Nanobody edits against an enoyl-CoA hydratase/isomerase family protein

The starting design is a 122-residue nanobody that meets its target, an enoyl-CoA hydratase/isomerase family protein from Alphaproteobacteria, through all three CDR loops and part of the framework. All structures and binding effects described here are computed, and none has been measured.

Target sequence: MADTLRSHGRVGLLIEGAVATVTFDRPEARNAITFEMYRQLGDICDTLEATPGLRAIVFRGKGGAFVAGTDISEFTAFEGGQDGLAYEDKIAATIARVEALPAPTLAVIEGAAMGGGLVITTACDLRIVTPEARFGVPIARTVGNCLSQANVARLVRAFGVGPTKTMLLLSQALDGETAYRLGFASACVSPEALEEEVSRTLDRLCKAAPLTIAACCEMVAKLEPETPDDAQTVARIYASKDFREGVDAFLSKRKPEWSGT

Starting nanobody: QVQLQESGGGLVQAGGSLRLSCAAAGRTSSKQLVGWFRQAPGKEREFVGTMALITGTAYYADSVKGRFIISRDNAKNTVYLQMNSLKPEDTAVYYCAAWGPSEDPEYDEDYWGQGTQVTVSS

Predicted structure:
């Protein structure tokens, strides 16, 4: 039987002893994440929250990318600002689930971690990257959408204000070496050394005092300020002519023409 | 490695119909957008229509809306362009293309077919 067009991708879960591995599995699209994959990630969070004895949770992508953003074709059904609000609320809720997982989280990042993919990495406690990994949020150049306030805050916490504005305003990606030097990643290692570094990090986490690790993560998280309301801004951007132009240009495989309206 | 192959082109009288096929070999079956473009002699390649495979939604250029219909057969890994009420202005080489949904423009990889000639005589 010929393989049918597989459009939705999957998010896989494997639990081996005290370590769970969450895998973004849509390598042919560089793991660009669909609404179905976000839903599956939520179900995986349910499973992990109900799993006793976990000492570490790993996030990674198949096929040499982490997650190359949200699948832009998902935006074709949006009709106005309320669709944008619902989308950003759903994403923020899923990311909050990742942050609240009951064991320390490690993102293992090869290749592209873009848009929503980058946000997922910032929601993890630890990150190991390769030098050629790419981190960016090119929304101003591509679709003309925006992030939620909570997700902008995550980027600022991970990279600082300056690099966050570079990614958001100039649509420039950071590479793995730069992300490491900024303090985003705990290690930057060649692809050949990656699995050894992951194993070493997991061993350290599994041998550590788990209540102390949980307390440390909790105390770091408590430094977060309250998030300002973003509903007016999100609704305005997703109702804009520029957002519609960004989606239309993507569908027509052309460069967008921004009007500022 | 990855190939798109158009078929179904030919000569047809104005007012007639043709159905083009775009068959994918290799890994193009995973691409989330499949579209049709055409190029008349001496003109730039122009957009005809696209299907977003996740939603099954088709999107058409104004010049063909209502006359052309994009459909798919998942079992055969094939996308079709049904062209009805053909006009001499529809004469062109027709190409199919597939591209992915990546937000990373530096890694955006797309695939194109070789093209099939459609000629609409008056």
């Amino acid at each position: 039987m010929a393989d049918t067009l597989r459009s939705h991708g999957r998010v896989g879960l494997l639990i081996e002893g005290a370590v769970a591995t969450v895998t973004f599995d849509r390598p042919e699209a560089r793991n660009a994440i669909t609404f179905e994959m976000y839903r599956q990630l939520g179900d995986i969070c349910d499973t992990l929250e109900a799993t006793p004895g976990l000492r570490a949770i790993v996030f990674r992508g198949k096929g040499g990318a982490f997650v190359a953003g949200t699948d832009i074709s998902e935006f074709t059904a949006f009709e106005g600002g309320q669709d944008g609000l619902a989308y950003e609320d759903k994403i923020a809720a899923t990311i909050a689930r990742v942050e609240a997982l009951p064991a320390p989280t490690l993102a293992v990042i090869e290749g592209a971690a873009m848009g929503g993919g980058l946000v997922i990495t910032t929601a993890c406690d630890l990150r190991i990257v390769t030098p050629e990994a790419r981190f960016g949020v090119p929304i101003a150049r591509t679709v003309g959408n925006c992030l939620s306030q909570a997700n902008v805050a995550r980027l600022v916490r991970a990279f600082g204000v300056g690099p966050t504005k570079t990614m958001l305003l100039l649509s420039q990606a950071l590479d793995g070496e730069t992300a490491y030097r900024l303090g985003f990643a705990s290690a930057c290692v060649s692809p050949e050394a990656l699995e050894e570094e992951v194993s070493r990090t997991l061993d350290r986490l599994c041998k550590a005092a788990p209540l102390t690790i949980a307390a440390c993560c909790e105390m770091v998280a408590k430094l977060e300020p309250e998030t300002p309301d973003d509903a007016q801004t999100v609704a305005r951007i997703y109702a804009s002519k520029d957002f519609r132009e960004g989606v239309d240009a993507f569908l027509s495989k052309r460069k967008p023409e921004w009007s500022g309206t | 490695q990855v190939q798109l192959q158009e078929s179904g082109g030919g000569l047809v009288q104005a007012g007639g119909s043709l159905r083009l096929s775009c068959a994918a070999a290799g890994r193009t079956s995973s691409k989330q957008l499949v579209g049709w473009f055409r190029q008349a002699p001496g003109k730039e390649r122009e957009f005809v229509g696209t299907m977003a495979l996740i939603t099954g939604t088709a999107y058409y250029a104004d010049s063909v809306k209502g006359r052309f219909i994009i459909s798919r057969d998942n079992a055969k890994n094939t996308v079709y362009l049904q062209m009805n009420s053909l006009k001499p202005e529809d004469t062109a080489v027709y190409y199919c293309a597939a591209w992915g949904p990546s937000e990373d423009p530096e890694y955006d990889e797309d695939y194109w077919g070789q093209g099939t000639q459609v000629t609409v005589s008056s």

Residues are numbered sequentially along each chain, not by an antibody scheme. The binder's Leu33, Phe47, Thr50, Tyr59 and Trp99 gather around target Phe250 to Lys253, near the C-terminus. In CDR3, Glu103 pairs its backbone with target Ala68, Asp104 and Glu106 form salt bridges with target Arg134, and Asp110 forms one with target Lys253. This design is the first reference, the running best from which each trial is made and against which it is compared.

The first trial edits Tyr107 to Asn in CDR3, and predicted binding is improved. The tyrosine packs against target Arg30 and Arg134, whereas the asparagine only grazes Arg30. Meanwhile, binder Asp108 gains a salt bridge with Arg30, and Pro101 gains a backbone hydrogen bond with target Ile72. The smaller side chain may let the loop settle differently. This design becomes the reference.

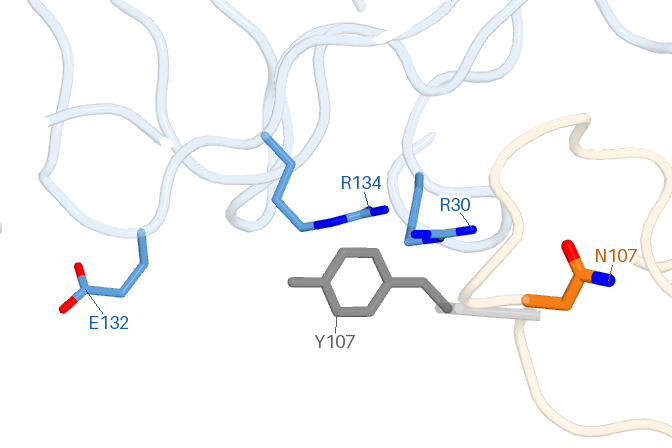
Tyr107 to Asn beside target Arg30 and Arg134, with the old side chain gray, the new one orange and target residues blue. Dashes in these pictures mark polar contacts in a single prediction; the text goes by what most predictions agree on, which may be fewer bonds.

Editing Ala52 to Asp and Thr57 to Val, both in CDR2, is predicted to destabilize the complex greatly. The original residues only brush target Ser73 and Thr76, and the variant has no reliable placement on the target. Such light contacts do not explain the loss, and the edits are not separated. Both are dropped.

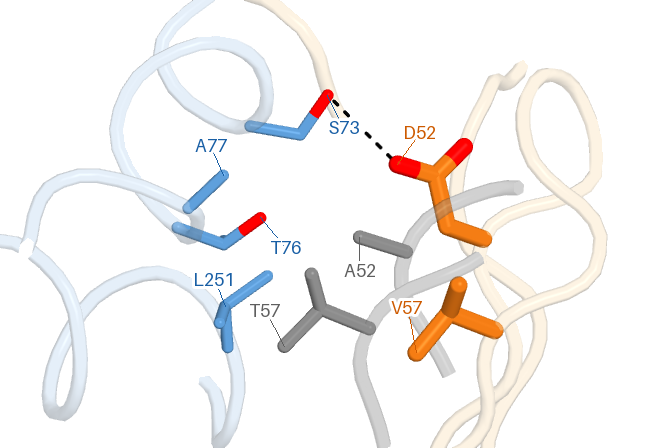
Ala52 to Asp and Thr57 to Val, with target Ser73, Thr76, Ala77 and Leu251.

With Ser29 to Met in CDR1, predicted binding is weaker. The serine lightly touches target Leu5, while the longer methionine finds no lasting partner. Binder Pro101 also loses its contacts with target Asp71 and Ile72, which may matter more, though the link to position 29 is unclear. Ser29 stays.

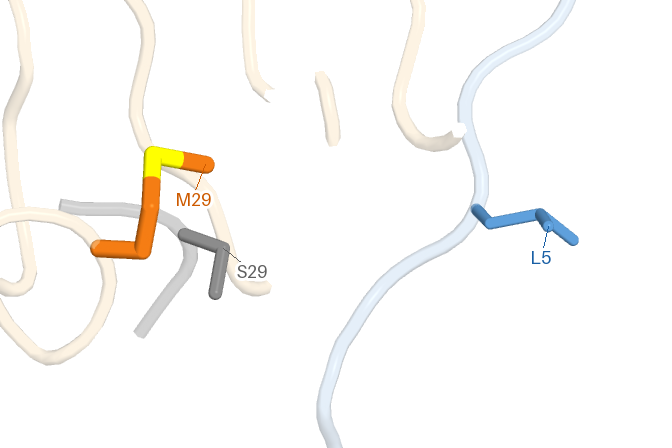
Ser29 to Met near target Leu5.

The next trial edits Glu106 to Asn in CDR3, and predicted binding is much weaker. The glutamate packs against target Arg134 and forms a salt bridge with it. Asparagine is shorter and neutral, and the model can no longer dock the binder with confidence. This single edit suggests that charge, reach or both matter here, and Glu106 is kept.

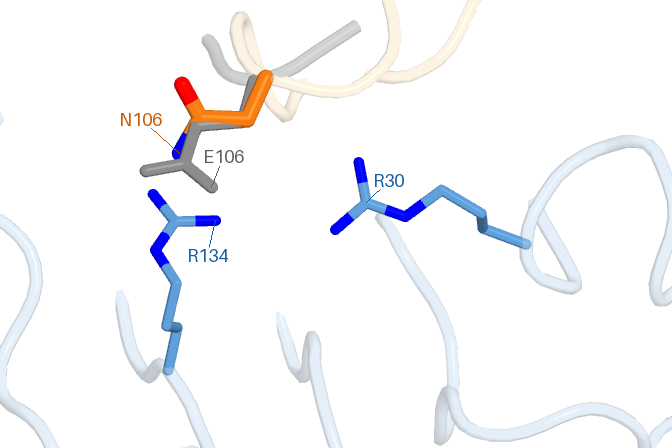
Glu106 to Asn, with target Arg30 and Arg134.

Tyr59 to His in CDR2, together with Asp110 to His in CDR3, sharply reduces predicted binding. In the reference, Tyr59 rests on target Leu251 and Asp110 pairs with target Lys253. Histidine offers a smaller ring at the first position and no negative charge at the second. Either could explain why the variant's position on the target is uncertain. Neither edit is carried forward.

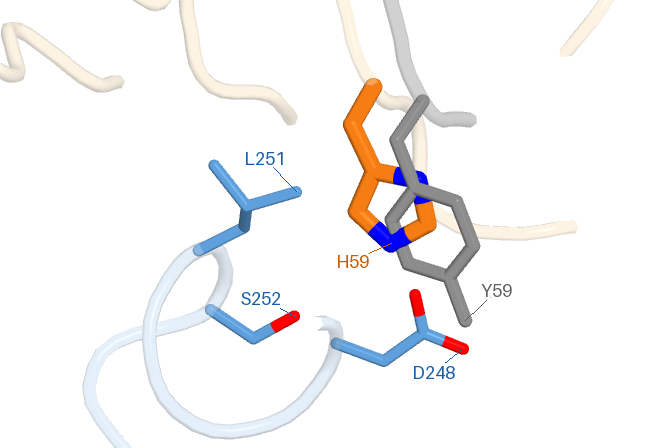
Tyr59 to His, with target Asp248, Leu251 and Ser252.

Thr57 to Ile with Asp104 to Ile is predicted to destabilize the complex. Ile57 picks up packing on target Ala77. In CDR3, Ile104 still lies against target Met114 but cannot make the aspartate's salt bridges with Arg30 and Arg134. Binder Thr50 also loses its hydrogen bond to the backbone of target Leu251. The lost polar contacts probably outweigh the new packing, and the reference stands.

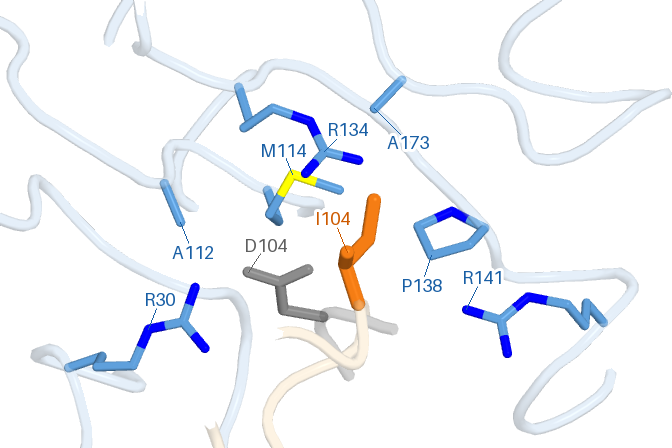
Asp104 to Ile, with target Arg30, Met114 and Arg134 among the surrounding residues.

For Gln32 to Tyr in CDR1, predicted binding is reduced. In the reference the glutamine packs on target Ser7, but the tyrosine only skims Glu28. The rigid ring seems to fit this polar spot less well than a flexible amide. Gln32 remains.

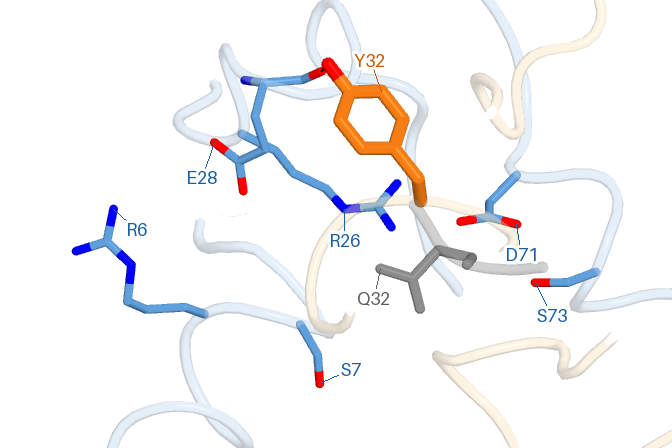
Gln32 to Tyr, with target Ser7, Arg26, Glu28 and Asp71.

When Gln32 to Tyr is combined with Trp99 to Arg in CDR3, predicted binding is far weaker. Trp99 hydrogen-bonds to the backbone of target Phe250 and packs against Leu251 and Lys253, and the variant has no dependable bound arrangement. Because Tyr32 alone costs less, the extra loss points to Arg99, which removes the broad ring and would bring a positive charge near Lys253. Both edits are discarded.

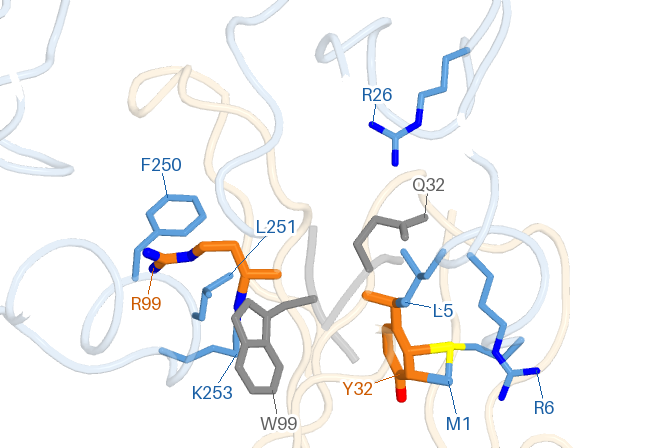
Trp99 to Arg and Gln32 to Tyr, with target Arg26, Phe250, Leu251 and Lys253.

Pro101 to Lys and Pro105 to Ile, both in CDR3, are predicted to destabilize the complex severely. Pro101 lies against target Asp71 and makes the backbone bond with Ile72, while Pro105 touches target Pro138. The variant cannot be placed confidently. Larger side chains or a changed loop shape could be responsible, and the reference keeps both prolines.

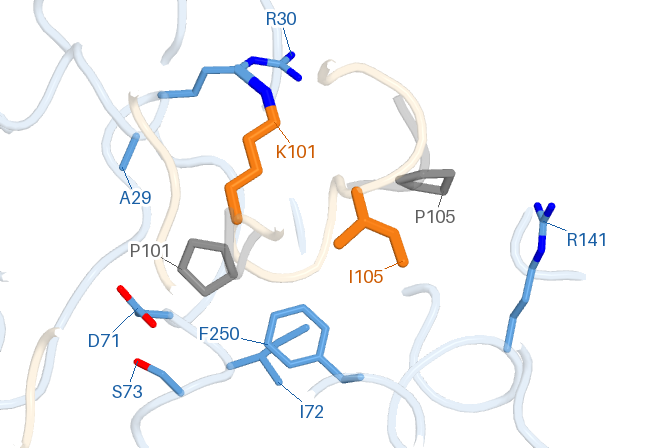
Pro101 to Lys and Pro105 to Ile, with target Asp71, Ile72, Arg141 and Phe250.

Editing Ser102 to Lys and Asp110 to Gly in CDR3 makes predicted binding much weaker. Ser102 hydrogen-bonds to target Arg30 and the backbone of Ala68, so a lysine would put a long, positive side chain beside an arginine. Glycine removes the salt bridge with target Lys253. No trustworthy complex emerges to distinguish these possible causes, and neither edit is kept.

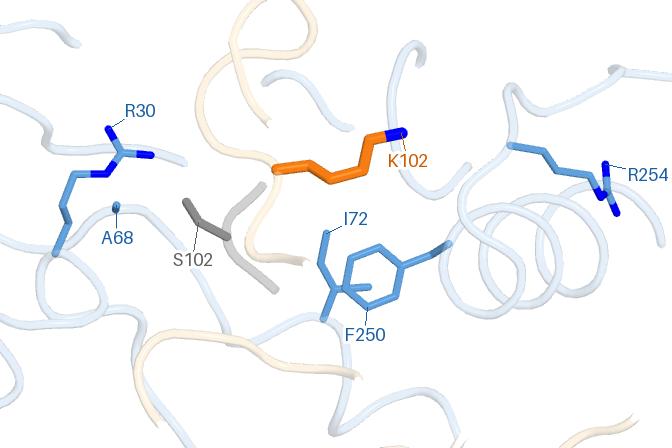
Ser102 to Lys, laid onto the earlier design's pose, with target Arg30, Ala68 and Ile72.

With Lys31 to Asn in CDR1 and Ser102 to Thr in CDR3, predicted binding is much stronger. Lys31 has no stable contact, whereas Asn31 packs on target Ser7 and hydrogen-bonds to Arg26 and Glu28. Thr102 keeps the hydrogen bond to target Arg30 and trades the one to Ala68 for packing on Ala32 and Ala68, which suits its added methyl group. Either edit or both may supply the gain, and the pair enters the reference.

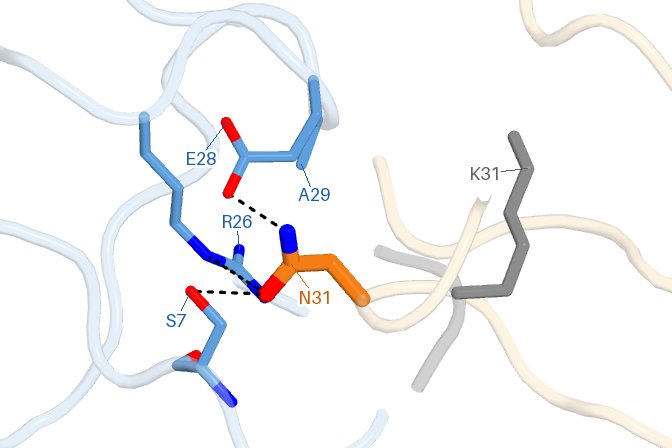
Lys31 to Asn, with target Ser7, Arg26, Glu28 and Ala29.

Ile54 to Arg in CDR2, with Pro101 to Thr in CDR3, is predicted to stabilize the complex. Ile54 is a nonpolar side chain lying against target Thr34, Asp71, Ser73 and Glu74. Arginine matches this patch chemically, forming salt bridges with Asp71 and Glu74 and hydrogen bonds with His8 and Ser73, although it nears the like charge of Arg26. Thr101 preserves the backbone bond with target Ile72, hydrogen-bonds to Asp71 and packs on Phe250. In CDR1, Asn31 loses much of its contact while Ser30 engages target Glu28. The edits' separate contributions are unknown, and both are carried forward.

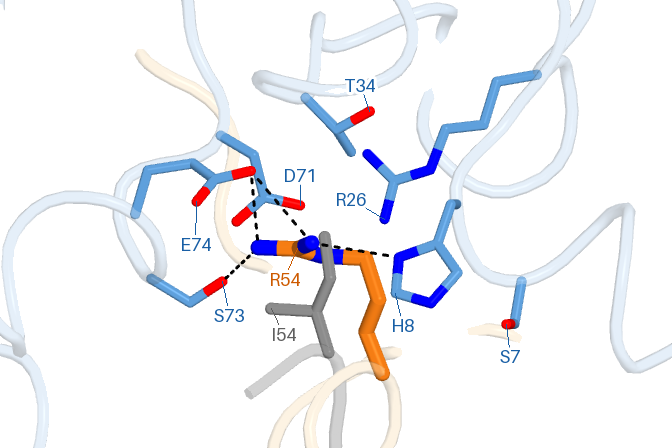
Ile54 to Arg, with target His8, Arg26, Asp71, Ser73 and Glu74.

After Leu53 to Val in CDR2 and Pro105 to Asp in CDR3, predicted binding is essentially unchanged. Neither side chain at 53 holds a steady contact. Asp105 still packs on target Thr142 and adds a salt bridge with Arg141, but binder Ser30 lets go of target Glu28. These changes may offset each other, so a new salt bridge need not mean a net gain. The reference stays as it is.

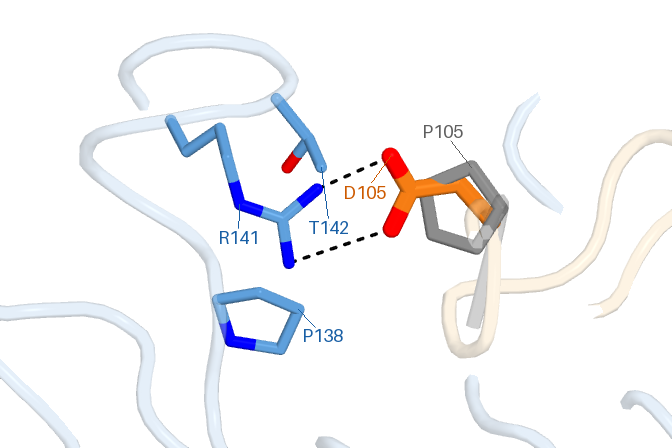
Pro105 to Asp, with target Pro138, Arg141 and Thr142.

Asp104 to Gly with Asn107 to Met greatly reduces predicted binding. Glycine gives up the salt bridges with target Arg30 and Arg134 and is left just grazing Met114 and Pro138. Met107 leaves Arg134, packs on target Ala112 and bonds to Arg30 through its backbone, while binder Thr102 loses its hydrogen bond to Arg30. As in the Ile104 variant, the missing charge is a plausible cause, though it is not isolated. The pair is dropped.

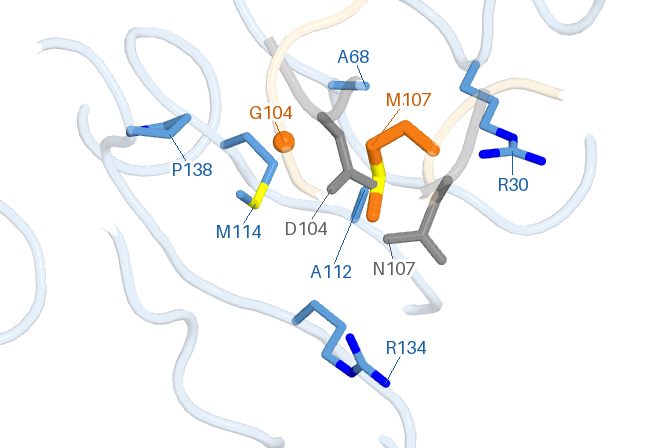
Asp104 to Gly and Asn107 to Met, with target Arg30, Ala112, Met114 and Arg134.

Editing Glu103 to Leu and Asn107 to Tyr is predicted to destabilize the complex markedly. Glu103 hydrogen-bonds to the backbone of target Ala68 and Thr70, whereas Leu103 only packs on Ile72 and Val143. Tyr107 returns to its place against target Arg30 and Arg134, and binder Thr102, Asp104 and Pro105 each lose contact. Since tyrosine was already the poorer choice in the first trial, both edits may contribute. Neither is kept.

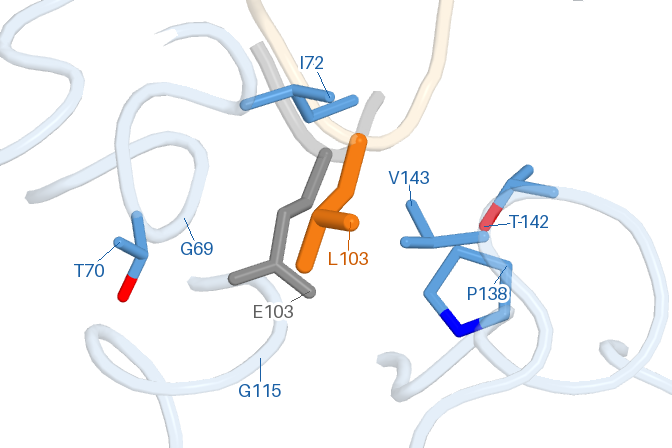
Glu103 to Leu, with target Gly69, Thr70, Ile72 and Val143.

The best design overall carries Lys31 to Asn, Ile54 to Arg, Pro101 to Thr, Ser102 to Thr and Tyr107 to Asn. Its interface is modelled confidently, and its predicted binding is much stronger than that of the starting design.

Final nanobody: QVQLQESGGGLVQAGGSLRLSCAAAGRTSSNQLVGWFRQAPGKEREFVGTMALRTGTAYYADSVKGRFIISRDNAKNTVYLQMNSLKPEDTAVYYCAAWGTTEDPENDEDYWGQGTQVTVSS

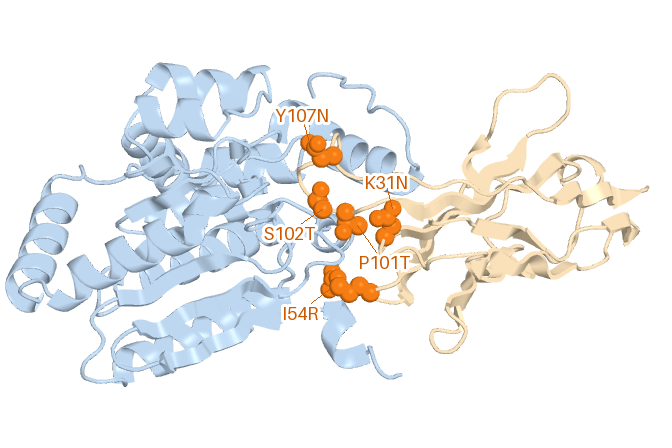
The whole final complex, with the target pale blue, the binder pale orange and the side chains that differ from the start as orange spheres.

Against this target, the predictions favor an acidic CDR3: Asp104 and Asp108 facing target Arg30, Asp104 also reaching Arg134, Glu106 paired with Arg141 in the final model, and Asp110 beside Lys253. They favor Glu103 along the target loop from Ala68 to Thr70, small polar threonines at 101 and 102, and Asn over Tyr at 107. The target's Phe250 to Lys253 stretch appears to suit aromatic Trp99 and Tyr59, while its Asp71 and Glu74 suit Arg54. Small polar residues are favored at CDR1 positions 29 to 31.

The changes to avoid, on these predictions, are removing CDR3's negative charges, putting Lys or Arg at 99, 101 or 102, and adding bulk at 29 or 32. Much of this rests on paired edits, and the evidence is most direct for binder positions 29, 32, 106 and 107, which are tested alone.